Engineer: The site on bis(5'-nucleosyl)-tetraphosphatase [asymmetrical] from Bulleidia extructa mixes aromatic and aliphatic side chains with glutamates. How does a nanobody cover the greasy patches without stripping water from charges it cannot pair?

The target sequence is: MKKEISCGAIVYRDDLKQRRFLVIHQVQGHWTFPKGHMEQGQDEFMTAKREVFEETNVKIQLLPGFRRGHHYLVMPSVWKKVIFFVAKALNGDLKPQLEEVCEVYWLTQEEVENILTYPSDSTIFQEAIDFFALDFNN

The starting nanobody is: QVQLVESGGGLVRTGGSLRLSCAASGSTFGIISMKWYRQAPGLQREWIATISSEGSINYASSVEGRFTGSRENEETVYLYLNNLEPEDTAVYYCEVLIAVPLRSYWGQGTQVTVSS

Co-folded model of the target and the binder:
């Protein structure tokens, strides 16, 4: 059985009391968070940072305490595991890596909840929102 | 409902310049991007530029360096077409993308014709 691991991040930016999240529109037509394959022996954190930057031109600072994932069959006998962290955007203008990503956007929570293609990404996104709520309340 | 009006097209000589405008009206809340496309006779519609609501601007490689997008405000964008060539002859369209619900709106287009 073959397993593929991808790492990415739910990236946020705060602009004058409005939080927005980094969302990509992949060339395959899916709306999701930036992520990519982890190479053998690579750190999950470094993979997430590298893939976010490569796909969107955004540099990030990962936050501790959030690691969520899901598995799915990509084709018979091939499993894919996707792991998401949460991260704060540091800087950088948006620039999609056009080989894989058509478009990149900063979207509000409501926009993300409406646009995500996969229910599993929506579930992880809600967990990230809950994580932020606990963090602020502490 | 969003209505889009493109303007600024016309006939221009090779090497010339034009400024295209796209103005959105109606229920324009929630626009996440305004995009430019073009379609020459007999060809598929070609993406040219995306201007996001946060100000990011990205271009197709075929026009990068010659075309420049800009945003006047949340409902109005421009496309400056410089160093025009006959191959740039097309109808230029504007598209608005709204995320809630996910929906796009298109204008009727403005004709650009570049003569030798």
């Amino acid at each position: 059985m073959k397993k593929e691991i991808s790492c990415g991040a739910i990236v946020y930016r705060d602009d004058l009391k409005q939080r927005r999240f980094l969302v990509i529109h992949q060339v395959q037509g899916h709306w999701t968070f930036p992520k990519g394959h982890m190479e053998q022996g690579q750190d999950e954190f470094m993979t997430a940072k590298r893939e976010v930057f490569e796909e969107t031109n955004v540099k990030i600072q990962l936050l501790p305490g959030f690691r969520r994932g899901h598995h799915y069959l990509v084709m018979p006998s091939v499993w894919k595991k996707v792991i998401f962290f949460v991260a704060k955007a540091l800087n950088g203008d948006l620039k999609p890596q056009l080989e894989e990503v058509c478009e990149v956007y900063w979207l509000t929570q409501e926009e993300v909840e409406n646009i995500l293609t996969y229910p599993s990404d929506s579930t992880i996104f809600q967990e990230a929102i809950d994580f932020f709520a606990l963090d602020f309340n502490n | 409902q969003v209505q889009l009006v493109e303007s600024g097209g016309g006939l221009v000589r090779t090497g010339g310049s034009l400024r295209l405008s796209c103005a959105a009206s109606g229920s324009t809340f929630g626009i996440i991007s305004m995009k430019w496309y073009r379609q020459a006779p007999g060809l598929q519609r070609e993406w040219i530029a995306t201007i996001s609501s946060e100000g990011s601007i990205n271009y197709a490689s075929s026009v990068e360096g010659r075309f420049t997008g800009s945003r006047e405000n949340e409902e109005t964008v421009y496309l400056y077409l410089n160093n025009l060539e006959p191959e740039d002859t097309a109808v230029y369209y504007c598209e608005v993308l709204i995320a809630v619900p996910l929906r796009s709106y298109w204008g009727q287009g403005t004709q650009v014709t570049v003569s030798s």

Analyst: Every structure here, like every gain, loss or tie, is computed rather than measured. Nanobody numbering is sequential along the chain. At the start, binder I32, S33 and L97 gather around target Y105 on a strand, binder K35 pairs with target E103, and the end of the CDR3 contact patch lies against a helix.

Engineer: What comes of V to F at position 100, R to K at position 103 and S to Y at position 104, all in CDR3?

Analyst: The variant outperforms the starting design in silico and becomes the baseline. F100 keeps valine's contacts with target E110 and E111 and also reaches N114. Binder Y104 hydrogen-bonds to target H25 and E103, where serine had no stable partner, while position 103 of the binder stays unengaged. Elsewhere, binder E54 gains a salt bridge to target R13, and some packing fades. The longer reach of both rings may help, but no mutation is isolated.

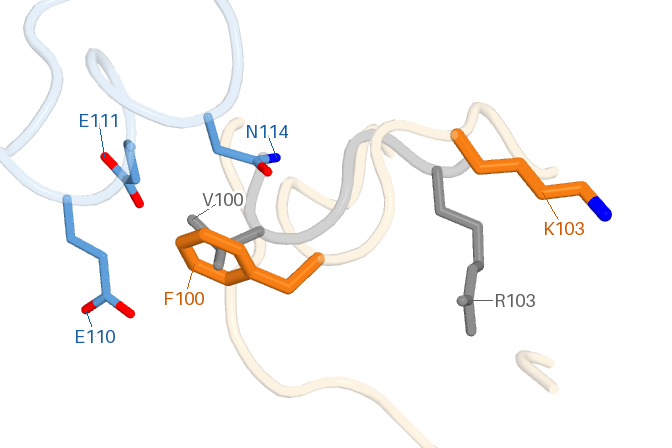
V to F at position 100 and R to K at position 103 are shown with target E110, E111 and N114, with old side chains gray, new ones orange and target residues blue. These views use one predicted model apiece and draw its polar contacts as dashes; the text counts only contacts that most of the models share.

Engineer: Take S to Y at position 33, S to G at position 53 and A to K at position 99.

Analyst: It is predicted to bind far more weakly, and no reliable pose emerges. In the baseline, S33 in CDR1 hydrogen-bonds to target Y105, S53 in CDR2 grazes target R20, and the A99 backbone bonds to target N114. Tyrosine may crowd the serine's space, though any of these mutations could be responsible.

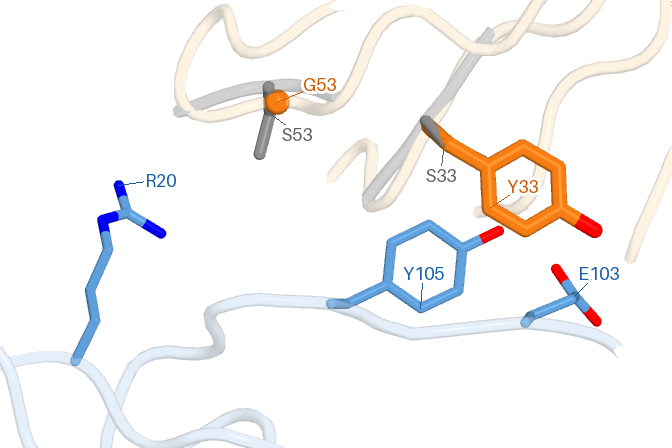
S to Y at position 33 and S to G at position 53 appear with target R20, E103 and Y105.

Engineer: And S to T at position 33, S to Q at position 56 and F to L at position 100?

Analyst: This underperforms badly in silico, with no dependable placement. Threonine retains the hydroxyl that S33 offers target Y105, but adds a methyl that might not fit. Binder S56 only brushed target L94, while F100 lay on the helix. Their effects cannot be separated.

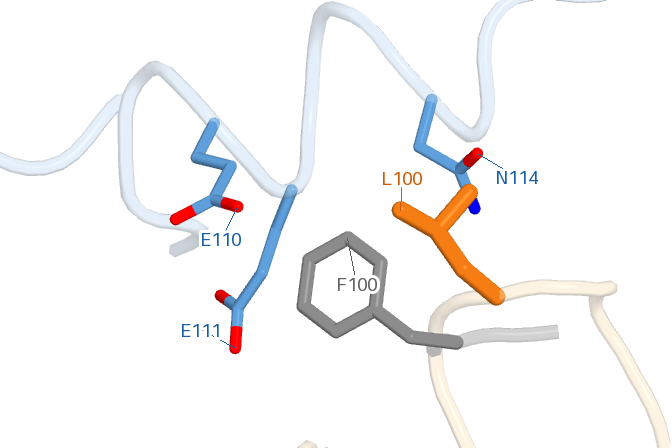
F to L at position 100 is drawn with target E110, E111 and N114.

Engineer: What about I to A at position 32 alone?

Analyst: Predicted binding is much weaker. Binder I32 in CDR1 rests on target Y105 and L107. Alanine probably leaves that hydrophobic patch uncovered, and the pose becomes uncertain.

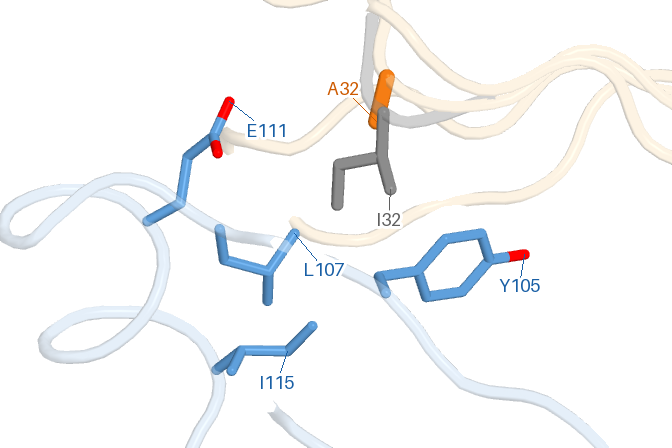
I to A at position 32 is shown with target Y105, L107, E111 and I115.

Engineer: How does S to A at position 52 fare?

Analyst: It is predicted to bind more tightly and is the new baseline. Both side chains at this CDR2 position only skim target Y105, so the contacts do not explain the gain. Shedding an unpaired hydroxyl beside the ring is one possibility.

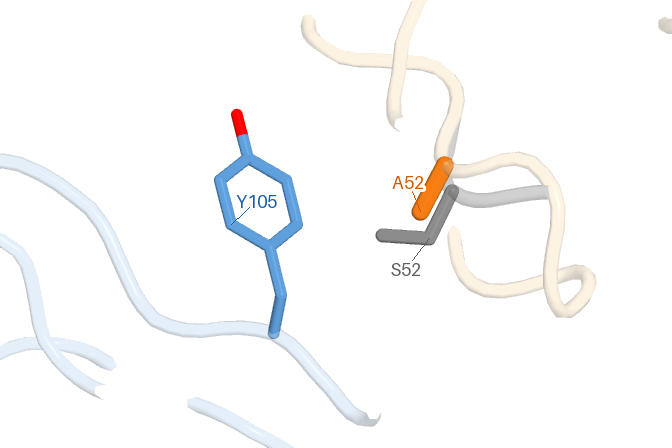
S to A at position 52 appears beside target Y105.

Engineer: Consider S to D at position 33, L to E at position 97 and L to Y at position 102.

Analyst: The combination heavily underperforms in silico and has no trustworthy pose. Binder L97 covered target W31 and Y105, and binder L102 met W31 and I115. Carboxylates at positions 33 and 97 would face aromatic surface near target E103, plausibly paying for both lost water and repulsion.

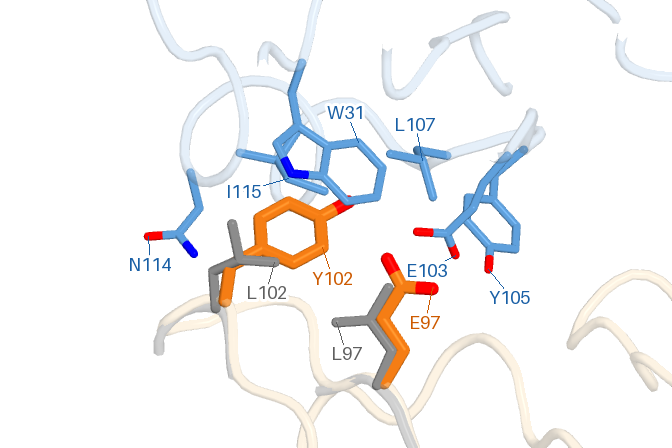
L to Y at position 102 and L to E at position 97 are drawn with target W31, E103, Y105 and I115.

Engineer: What does I to M at position 32 do?

Analyst: The result is far weaker predicted binding, without a settled pose. Methionine is hydrophobic too, but unbranched and flexible. Together with the alanine result, this suggests that target Y105 and L107 select for isoleucine's shape as well as its greasiness.

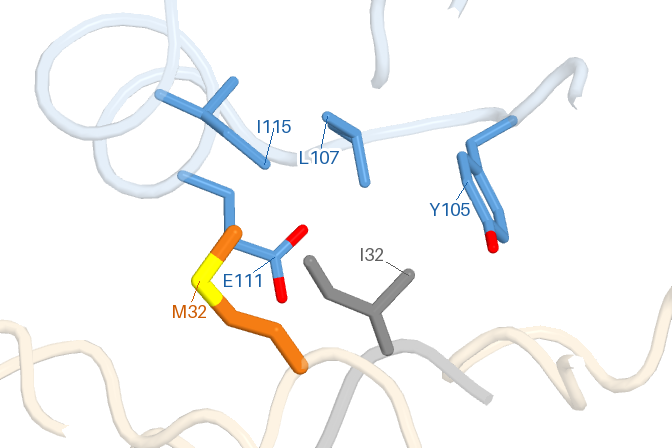
I to M at position 32 is shown with target Y105, L107, E111 and I115.

Engineer: Then I to L at position 32, E to D at position 54 and A to P at position 99?

Analyst: In silico it underperforms by a wide margin, and its placement is unresolved. Leucine moves the branch that meets target Y105 and L107. Aspartate shortens binder E54, which paired with target R13 and lay against R20 and W106. Proline removes the backbone NH and could disturb the bond to target N114. Each is a plausible cause.

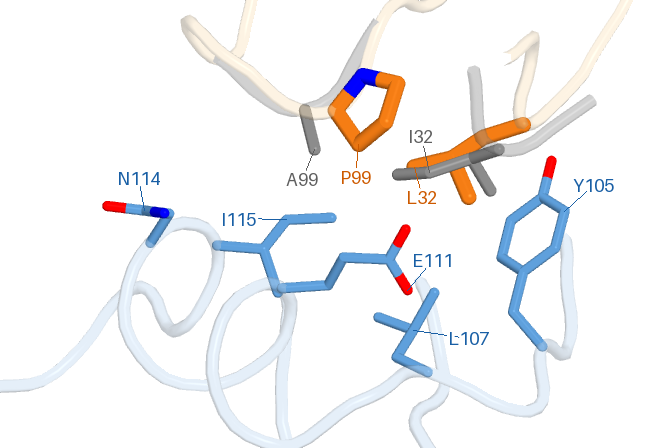
I to L at position 32 and A to P at position 99 appear with target Y105, L107 and N114.

Engineer: Suppose the step is S to P at position 33, A to L at position 99 and L to V at position 102.

Analyst: That is expected to bind much more weakly, with no credible complex. Proline cannot supply serine's hydrogen bond to target Y105. Leucine adds bulk near target N114, and valine may fall short of W31 and I115.

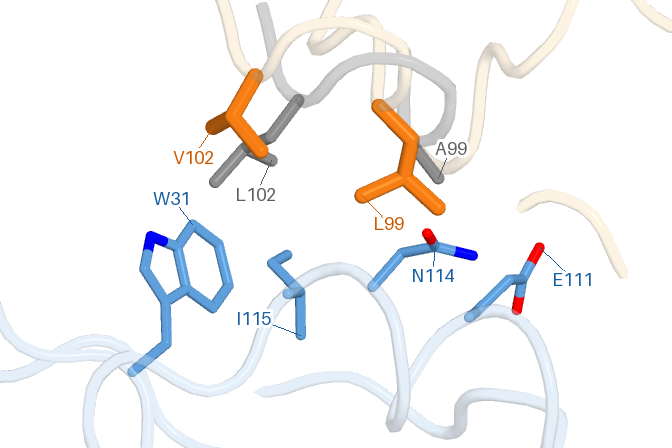
A to L at position 99 and L to V at position 102 are drawn with target W31, E111, N114 and I115.

Engineer: What of E to V at position 54, N to V at position 58 and L to Y at position 97?

Analyst: It strongly underperforms the baseline in silico, leaving the pose undetermined. Valine cannot maintain the salt bridge from binder E54 to target R13, and tyrosine may be too bulky between target W31 and Y105. Binder N58 had just a glancing contact with target L94.

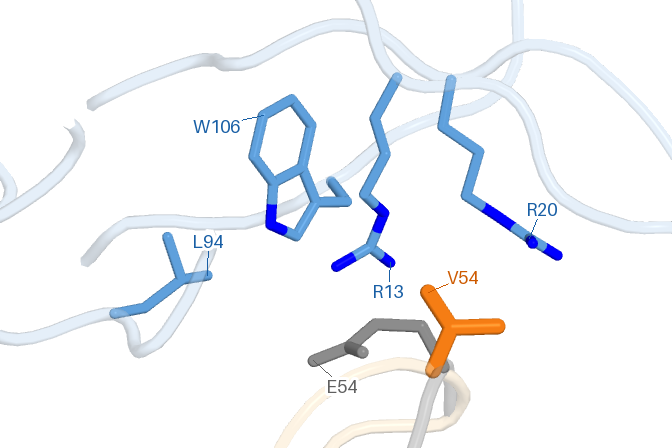
E to V at position 54 is shown with target R13, R20, L94 and W106.

Engineer: How about N to W at position 58, L to M at position 97 and F to L at position 100?

Analyst: This variant is predicted to bind far more tightly, and all three mutations enter the baseline. W58 in CDR2 spreads across target P96, E103, V104 and Y105, where asparagine had hardly engaged the target. M97 and L100 keep their predecessors' partners. Binder W47, in the framework, now meets target L98, while binder E54 packs on target L94 and S56 bonds to its backbone.

Binder E54 loses target R13 and R20, and Y104 loses its bond to target H25, so those contacts look dispensable. The broad indole is the likeliest contributor, though that is an inference. L100 also appeared in an earlier weak variant, which shows how little a combined step says about each member.

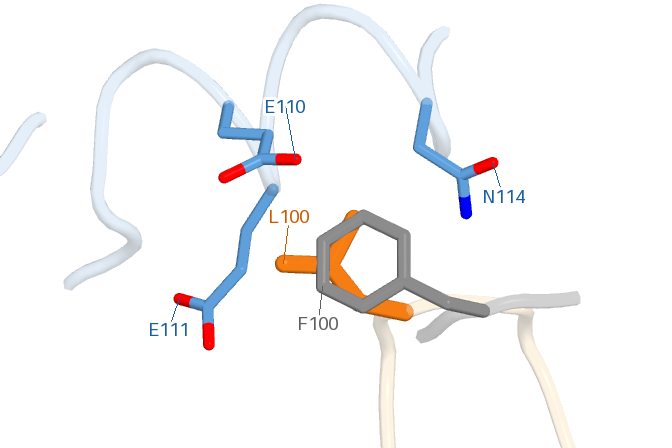
F to L at position 100 appears with target E110, E111 and N114.

Engineer: What happens with S to F at position 33?

Analyst: A steep drop in predicted binding follows, and no convincing pose remains. Phenylalanine removes the hydrogen bond to target Y105 and adds a large ring. Every variant so far that replaces S33 fares poorly, suggesting a snug site for a small hydroxyl, although only this step isolates the position.

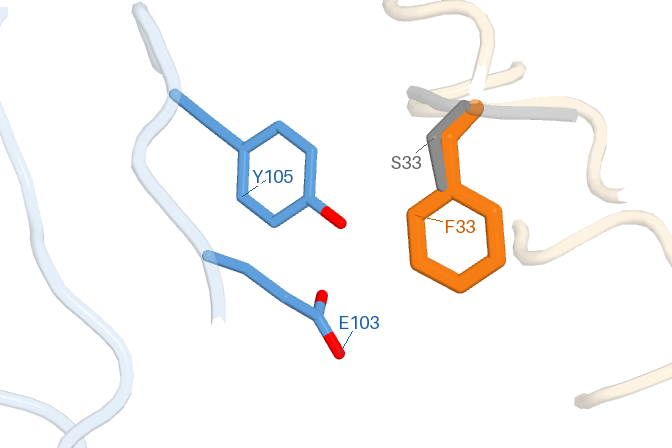
S to F at position 33 is drawn with target E103 and Y105.

Engineer: And K to D at position 35?

Analyst: It underperforms severely in silico and cannot be placed reliably. Binder K35 formed a salt bridge with target E103. Aspartate is shorter and negative, so attraction probably turns to repulsion.

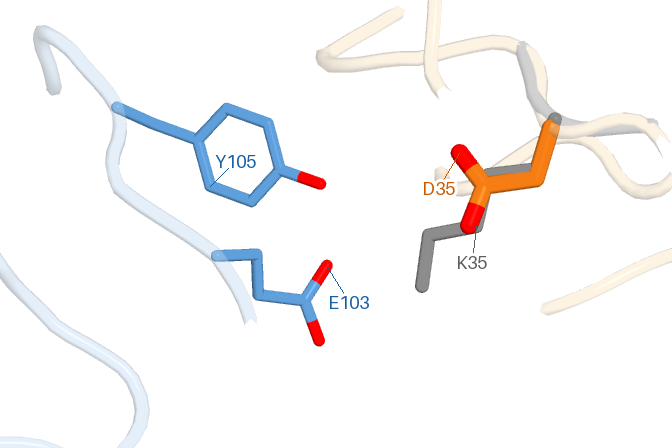
K to D at position 35 is shown with target E103 and Y105.

Engineer: Take G to N at position 30, T to R at position 50 and L to Y at position 102.

Analyst: Much weaker binding is predicted, with no clear pose. Binder G30 and T50 were at the fringes of target E111 and Y105 respectively, and L102 sat against target I115. Every replacement is larger, so crowding is possible. Light contact need not mean spare room.

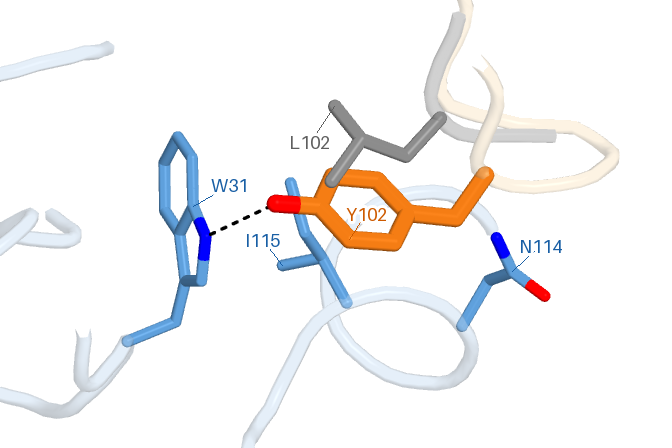
L to Y at position 102 appears with target W31, N114 and I115.

Engineer: What about I to Y at position 32, M to I at position 97 and L to F at position 100?

Analyst: The set greatly underperforms in silico, and its orientation is uncertain. F100 worked against the target helix in earlier baselines, so suspicion falls more on tyrosine disrupting the fit to target Y105 and L107. Isoleucine's branching could also upset packing on target W31.

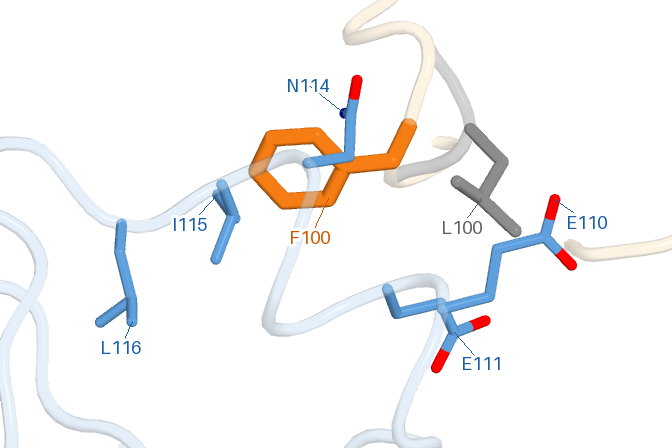
L to F at position 100 is drawn with target E110, E111, N114 and I115.

Engineer: Consider T to F at position 50, E to I at position 54 and S to V at position 56.

Analyst: These CDR2 mutations together give far weaker predicted binding and no firm pose. Valine lacks the hydroxyl that likely links binder S56 to the backbone of target L94. Isoleucine replaces an acid lying on target L94 and W106, and phenylalanine may crowd target Y105.

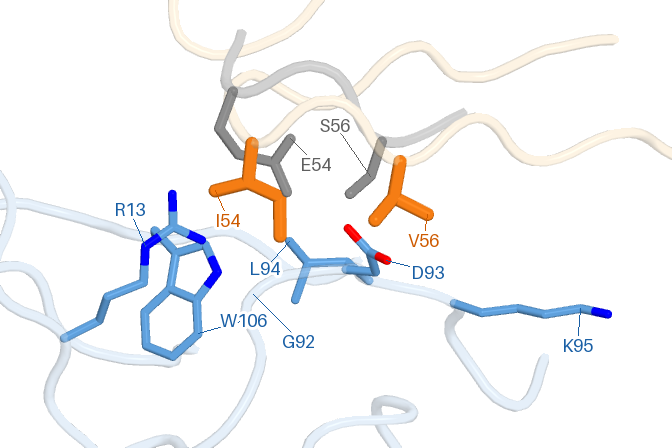
E to I at position 54 and S to V at position 56 are shown with target R13, L94 and W106.

Engineer: How does E to D at position 54 do by itself?

Analyst: It performs about the same in silico, so the baseline keeps E54. Aspartate preserves the packing on target L94 and W106, suggesting that either acid is long enough in this pose.

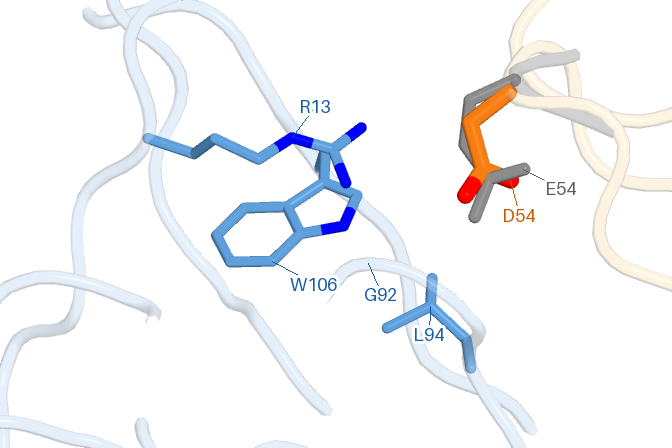
E to D at position 54 appears with target R13, G92, L94 and W106.

Engineer: Which design comes out best overall?

Analyst: The one carrying A52, W58, M97, L100, K103 and Y104. It is predicted to bind far more tightly than the start, with a confidently modelled interface.

Its sequence is: QVQLVESGGGLVRTGGSLRLSCAASGSTFGIISMKWYRQAPGLQREWIATIASEGSIWYASSVEGRFTGSRENEETVYLYLNNLEPEDTAVYYCEVMIALPLKYYWGQGTQVTVSS

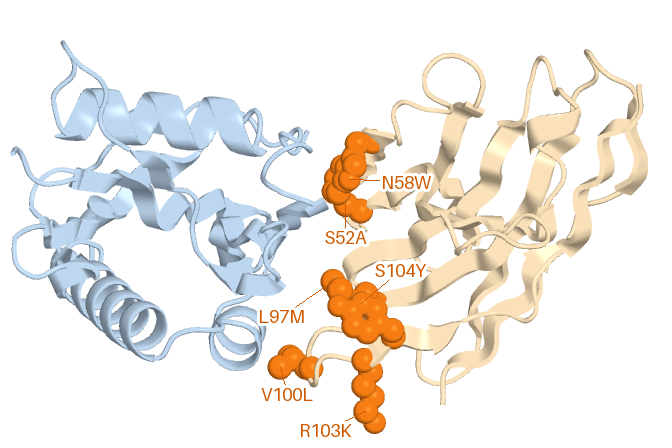
The final complex shows the target in pale blue and the binder in pale orange, with side chains that differ from the start as orange spheres.

Engineer: So what does this target want from a binder?

Analyst: The predictions favor a close fit around target Y105: branched isoleucine at binder position 32, a small hydroxyl at 33, alanine at 52, a broad aromatic at 58, and methionine or leucine at 97, which also covers target W31. Lysine at 35 pairs with target E103. Beside target L94, they favor serine at 56 and accept either acid at 54. Along the target helix, the favored designs have alanine at 99, leucine or phenylalanine at 100, and leucine at 102.

The clearest things to avoid are shrinking or reshaping I32, putting a bulky ring at 33 and reversing the charge at 35. The other preferences, apart from A52 and the interchangeable acids at 54, rest on contacts and combined mutations and are less certain.